Editing a nanobody against a DUF3052 family protein

The target is a DUF3052 family protein from Actinomycetota, possibly a single domain of it. The site combines helices, loops and strands, and is rich in acidic side chains.

Target sequence: MSTKTVAEKLGIKPGHAVHVINAPGDYAQLVGGLPEGAEVTATGPADAVHLFAEGKIELDASIKEAIDAVRPGGLLWVSYPKGGASDINRDSLWPTFTPYGWRPVRQISVDARWSALRFRPDGDVRGTGNRFT

Starting nanobody: EVQLVESGGGLVQAGGSLRLSCAASGFTFSSYGMYWYRQAPGKQRVVVASISTLGGTGYSNSVKGRFTISRDNAKNTVYLQMNSLKPEDTAVYYCARKAYRGSETSYHWGQGTQVTVSS

Predicted complex (target, then binder):
Amino acid sequence: MSTKTVAEKLGIKPGHAVHVINAPGDYAQLVGGLPEGAEVTATGPADAVHLFAEGKIELDASIKEAIDAVRPGGLLWVSYPKGGASDINRDSLWPTFTPYGWRPVRQISVDARWSALRFRPDGDVRGTGNRFT
Amino acid sequence: EVQLVESGGGLVQAGGSLRLSCAASGFTFSSYGMYWYRQAPGKQRVVVASISTLGGTGYSNSVKGRFTISRDNAKNTVYLQMNSLKPEDTAVYYCARKAYRGSETSYHWGQGTQVTVSS
Repeated sequence: MSTKTVAEKLGIKPGHAVHVINAPGDYAQLVGGLPEGAEVTATGPADAVHLFAEGKIELDASIKEAIDAVRPGGLLWVSYPKGGASDINRDSLWPTFTPYGWRPVRQISVDARWSALRFRPDGDVRGTGNRFT
Repeated sequence: EVQLVESGGGLVQAGGSLRLSCAASGFTFSSYGMYWYRQAPGKQRVVVASISTLGGTGYSNSVKGRFTISRDNAKNTVYLQMNSLKPEDTAVYYCARKAYRGSETSYHWGQGTQVTVSS
């Protein structure tokens, strides 16, 4: 059993600016509290960007905003619903981000309904295929 | 109180066009993404278009290239321009905004406007 909050598992650090897109509710509560001085911001640039998407339509509407908002070396997380009802999932998110030059590198559970997949620029990631961790 | 009021539906022949409007009140419109859903007779309500606060858009495959979602933040209004209409587009169209209740996604809905496309 992990003693880390979801915010800590996402890699959110004290003082981070966090740009949140389409969260289903209060983000700080959803992630178990933010570290000291970290704040949800209305726009980028941000140290962390967390995009929530119910499906492909919502993802398409916000994907460029999410990518453009993250600072170099920053955290880009995309959350999608668990349970297979959505037309997006871990495997389908990869090709969606490929034209932008980003690939998935890590997955965590946010809660019973949401997974989160971290993306990094292709130039920052070694390996091929469906690689995580 | 969040209110969403759709208008612009009607009867149109296949190949025709309609423009739906959704007037929003009771919230800071520019701070929320907006959605168009539709529900055909006997079917589930499904999303057809989304627009972000920054104007980014997404469409279902069935309407991509034919429908255009847009917004006018000064008028608190979201639009759906529907071109090249097909009988399959016959449905009640709903404007929607997320309700932001915990981790489960839910929506505030308008009353809907009927679109009927005859062959």

All structures and binding outcomes here are computational estimates, and none has been measured. Numbering runs sequentially along each chain, without an antibody scheme.

Initially, the nanobody's CDR3 loop lies along target A23, P24 and G25 and reaches E54, D111 and W114. Its CDR1, CDR2 and framework meet the target's helical I57, E58 and E65. Each variant makes one edit to the best nanobody so far, called the template, and is compared with it.

What does G102Y, a tyrosine for a glycine in CDR3, do? Prediction: the modelled interface deteriorates. Glycine shares a backbone hydrogen bond with target G25, while tyrosine only grazes target P24 and G25. A side chain may hinder the close approach of the two backbones.

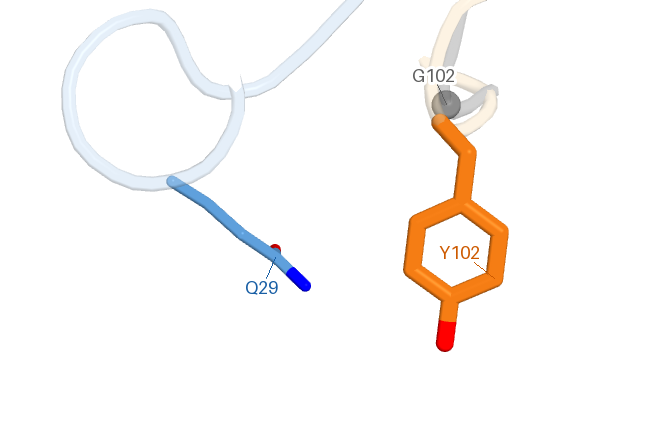
G102Y near target Q29, with the old residue gray, the new one orange and the target blue. These views use one predicted model apiece and draw its polar contacts as dashes; the text counts only contacts that most of the models share.

How does Y35N in CDR1 fare? Prediction: the modelled interaction gets weaker. Asparagine still hydrogen-bonds to target E58 but lacks the tyrosine's packing there, and binder G102 loses its bond to target G25. The ring seems to contribute more than a mount for its hydroxyl.

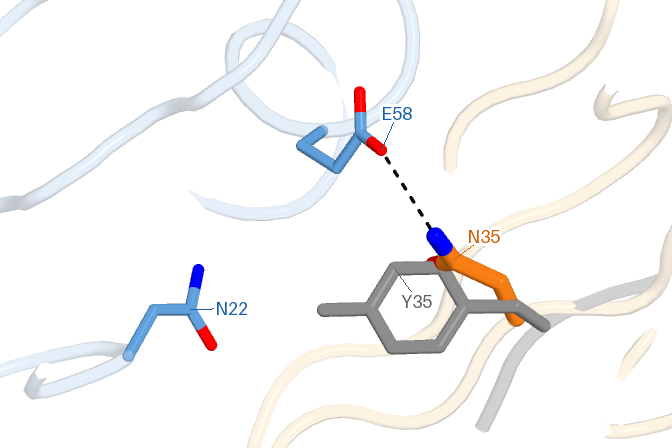
Y35N with target N22 and E58.

What if Y100P puts a proline in CDR3? Prediction: the result is a weaker modelled interaction. Tyrosine lies across target A23, P24 and G25, whereas proline only brushes the last two. Its small ring probably cannot cover this loop as well.

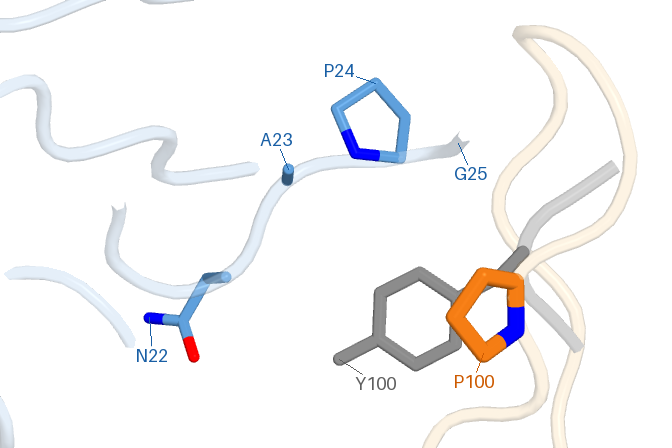
Y100P beside target N22, A23, P24 and G25.

Does the added methyl group of S52T in CDR2 matter? Prediction: the modelled interface deteriorates. Serine skims target A61, S62 and E65, and threonine settles against A61. However, binder S50 loses its packing with target I57, and binder G102 its bond to target G25. The local gain apparently costs more elsewhere.

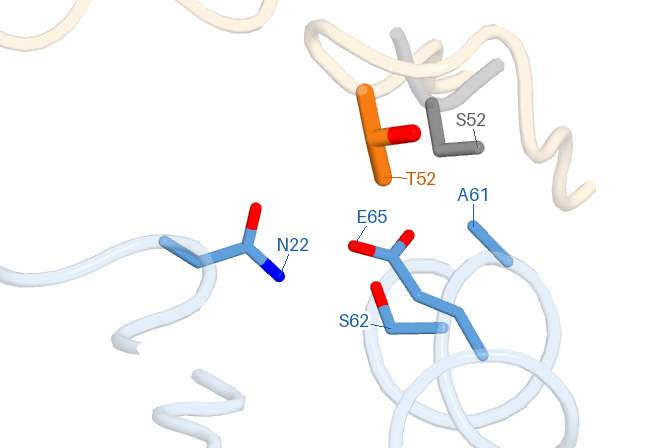
S52T with target N22, A61, S62 and E65.

What follows when T105D adds a negative charge to CDR3? Prediction: the modelled interaction gets far weaker. Threonine rests against target E54 and hydrogen-bonds to it, but the aspartate variant cannot be placed reliably. Repulsion between the two carboxylates is a plausible cause.

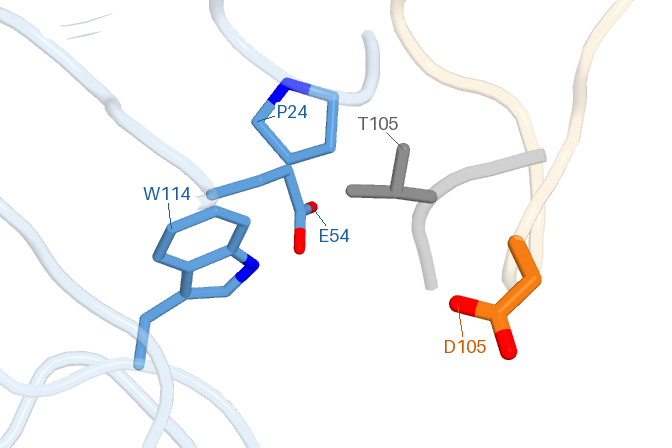
T105D laid onto the template's pose, with target P24, E54 and W114.

What about G56H in CDR2? Prediction: the modelled interface deteriorates sharply. Glycine makes only faint contact with target A61, and with histidine the nanobody's placement becomes uncertain. The ring may not fit, or the loop may need glycine's flexibility.

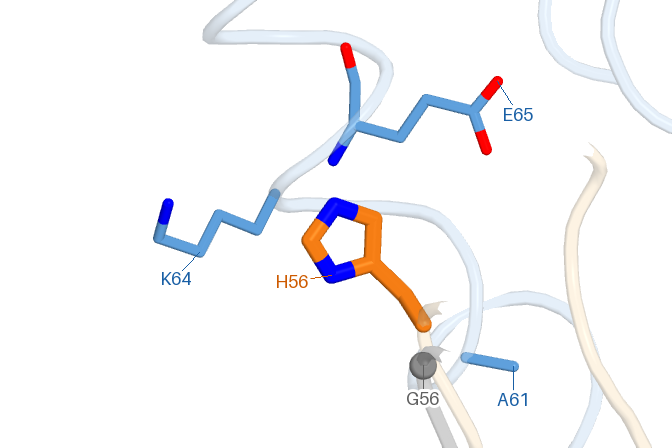
G56H near target A61, K64 and E65.

What does S50W, a large aromatic in CDR2, change? Prediction: the modelled interface improves. Serine sits against target I57, while tryptophan spans target N22, E58 and A61. Binder Y35 gains a hydrogen bond to target N22, and binder L54 reaches target T43. Binder K98 gains packing with target N22 but gives up its salt bridge to E58. Filling space between the target's loop and helix seems worth that trade, and this variant becomes the template.

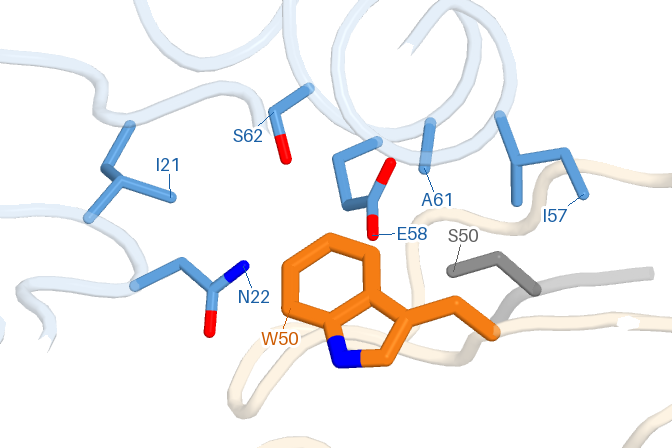
S50W among target I21, N22, I57, E58, A61 and S62.

How does Y100P behave on this template? Prediction: the modelled interaction gets much weaker. Here tyrosine covers target P24, G25 and D26, and the proline variant has no dependable placement. Proline removes a broad ring and constrains the backbone, and either could unsettle CDR3.

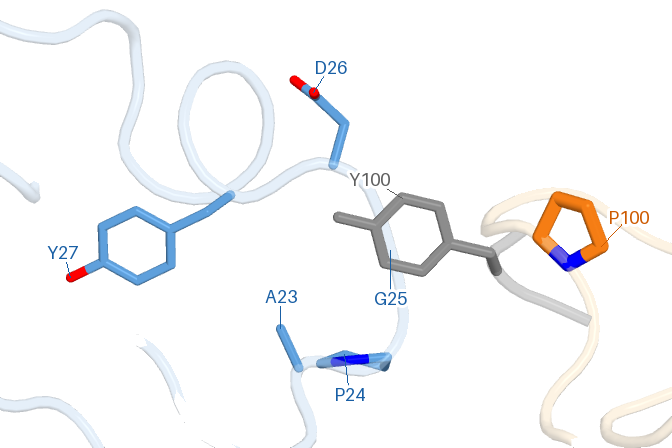
Y100P laid onto the template's pose, with target A23 through Y27.

What happens with S103F in CDR3? Prediction: the modelled interface deteriorates. Serine hydrogen-bonds to target D111 and has a backbone hydrogen bond to W114. Phenylalanine exchanges these for a backbone hydrogen bond to target R113. Lacking a hydroxyl, it is probably a poor partner for the aspartate.

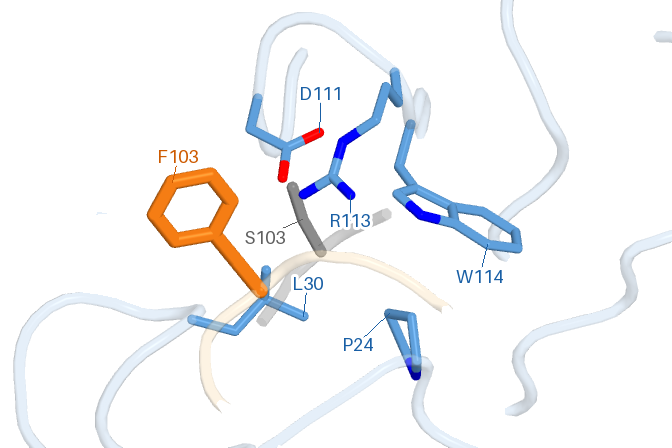
S103F with target P24, L30, D111, R113 and W114.

What if W50F makes the CDR2 aromatic smaller? Prediction: the modelled interaction gets stronger. Phenylalanine stays against target E58 and A61 but leaves N22. Binder Y35 loses its bond to target N22, and binder L54 and K98 lose packing with target T43 and E54, respectively. These losses do not explain the gain, though the smaller ring may fit more comfortably. F50 is carried forward in the new template.

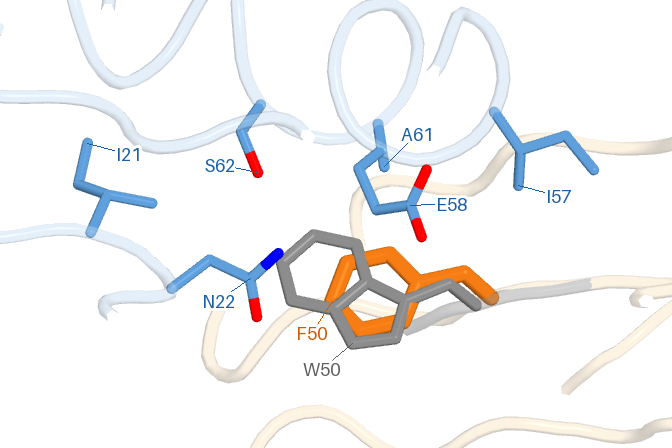
W50F among target I21, N22, I57, E58, A61 and S62.

How does K98R, which keeps a positive charge in CDR3, turn out? Prediction: the modelled interface deteriorates greatly. In this template, lysine forms a salt bridge with target E54, lies against N22 and hydrogen-bonds to its backbone and side chain. Arginine retains only the packing and the bond to the backbone. The geometry of the charged group appears to matter as well as its sign.

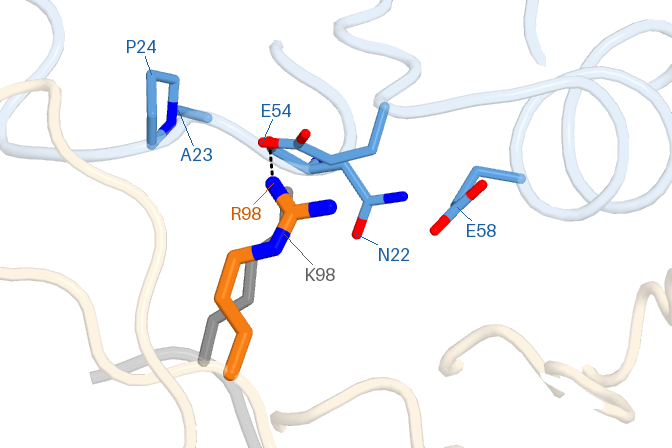
K98R with target N22, A23, P24, E54 and E58.

And L54I, which moves a side-chain branch in CDR2? Prediction: the modelled interaction is essentially unchanged. Both residues lean on target E65, suggesting that either hydrophobic shape serves. The template keeps leucine.

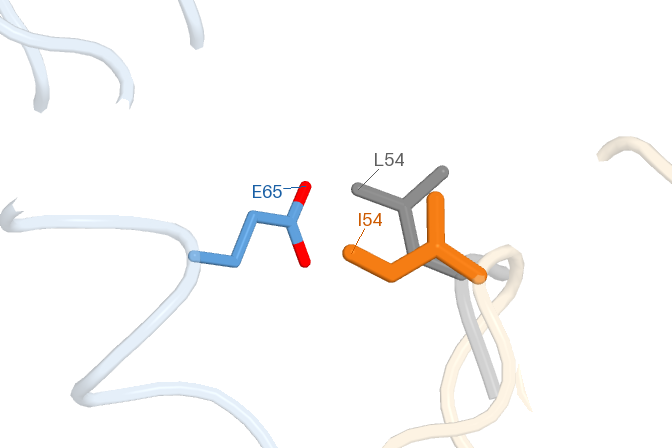
L54I beside target E65.

What does G102A do in CDR3? Prediction: the modelled interaction weakens. The backbone bond to target G25 gives way to a glancing contact with Q29, and binder S103 loses its bond to target D111. Since alanine and tyrosine both lose the backbone bond, the loop may need a conformation or closeness that glycine best allows.

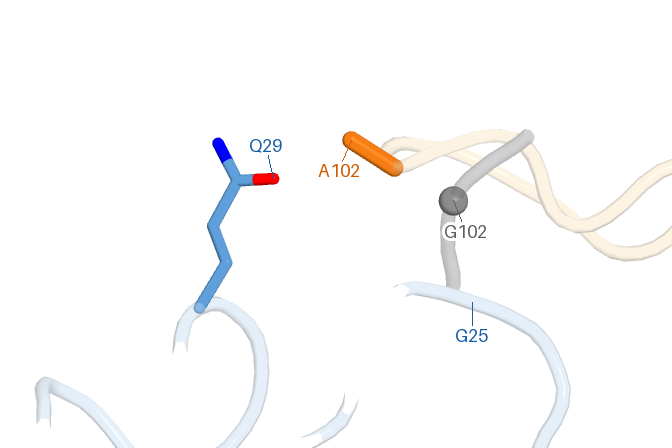
G102A with target G25 and Q29.

What comes of Y100D, an acid in place of a CDR3 aromatic? Prediction: the modelled interface deteriorates markedly. Tyrosine covers target G25 and D26 and hydrogen-bonds to the G25 backbone, while aspartate hardly meets that loop. Binder K98 gains packing with target E54, but binder E104 loses its packing and salt bridge with target R113. As with proline, losing the ring probably hurts, and target D26 may also repel the new charge.

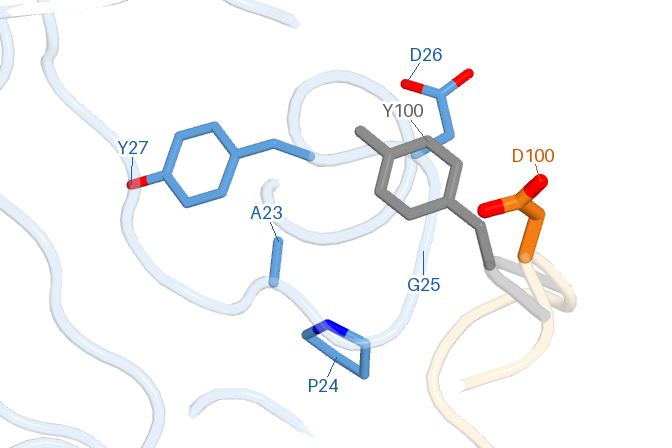
Y100D beside target A23 through Y27.

How does CDR3 respond to S103L? Prediction: the modelled interaction becomes far weaker. Leucine loses serine's bonds to target D111 and W114 and only grazes R113. Binder T105 gains a hydrogen bond to target R113, but binder E104 loses its hold on that arginine, and binder G102 its bond to target G25. Together with S103F, this suggests that hydrophobic bulk suits the position poorly.

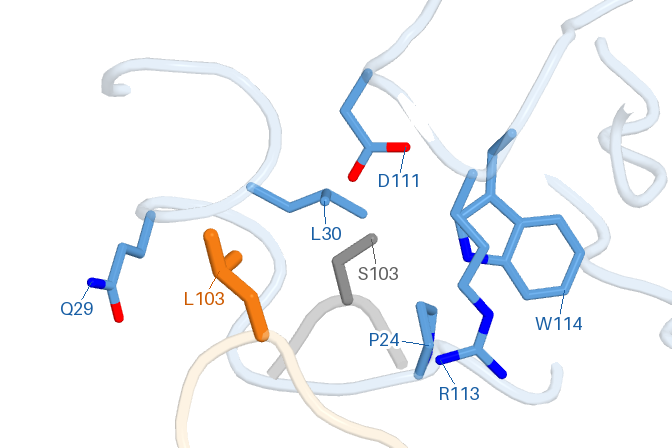
S103L with target P24, Q29, L30, D111, R113 and W114.

What is the effect of G58S in CDR2? Prediction: the modelled interface deteriorates steeply. Glycine lightly touches target I57, D60 and A61, and the serine variant cannot be positioned with confidence. Such faint contacts do not explain the drop, though tight space or a need for glycine's backbone angles might.

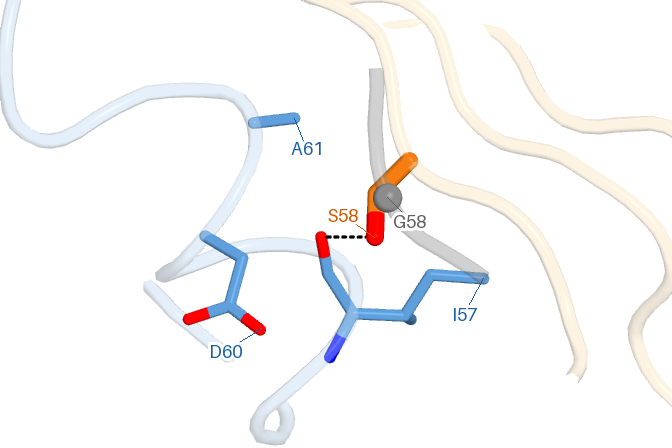
G58S near target I57, D60 and A61.

The best design overall is the W50F variant, which differs from the start only by S50F. Its modelled interface is much improved over the starting one and is predicted with confidence.

Final nanobody: EVQLVESGGGLVQAGGSLRLSCAASGFTFSSYGMYWYRQAPGKQRVVVAFISTLGGTGYSNSVKGRFTISRDNAKNTVYLQMNSLKPEDTAVYYCARKAYRGSETSYHWGQGTQVTVSS

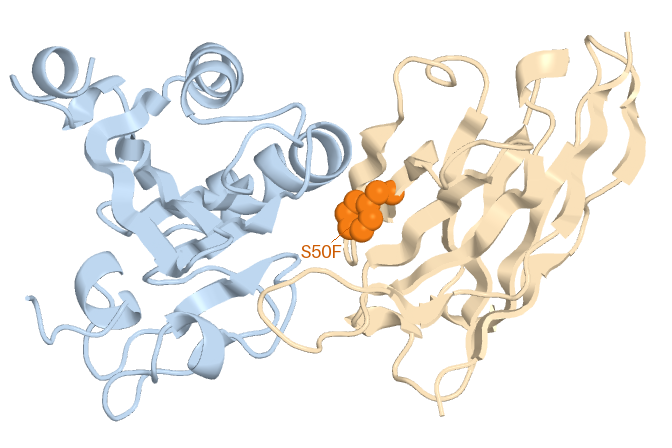
The final complex, with the target pale blue, the binder pale orange and the changed side chain, F50, as orange spheres.

Against this target's helical surface, the predictions favor an aromatic at binder position 50, with phenylalanine ahead of tryptophan and both ahead of serine. Around it, binder Y35 offers a ring and a hydrogen bond to target E58, binder V47 meets target I57, and leucine or isoleucine at position 54 covers target E65.

In CDR3, they favor lysine at 98 to link target N22 and E54, tyrosine at 100 over target G25 and D26, and backbone pairing of binder R101 and G102 with target P24 and G25. Small hydroxyl side chains at 103 and 105 suit target D111 and E54, while binder E104 pairs with target R113. The predictions argue against replacing the binder's glycines at 56, 58 and 102, and against acids at 100 or 105, proline at 100, large hydrophobic residues at 103, and even the conservative edits S52T and K98R.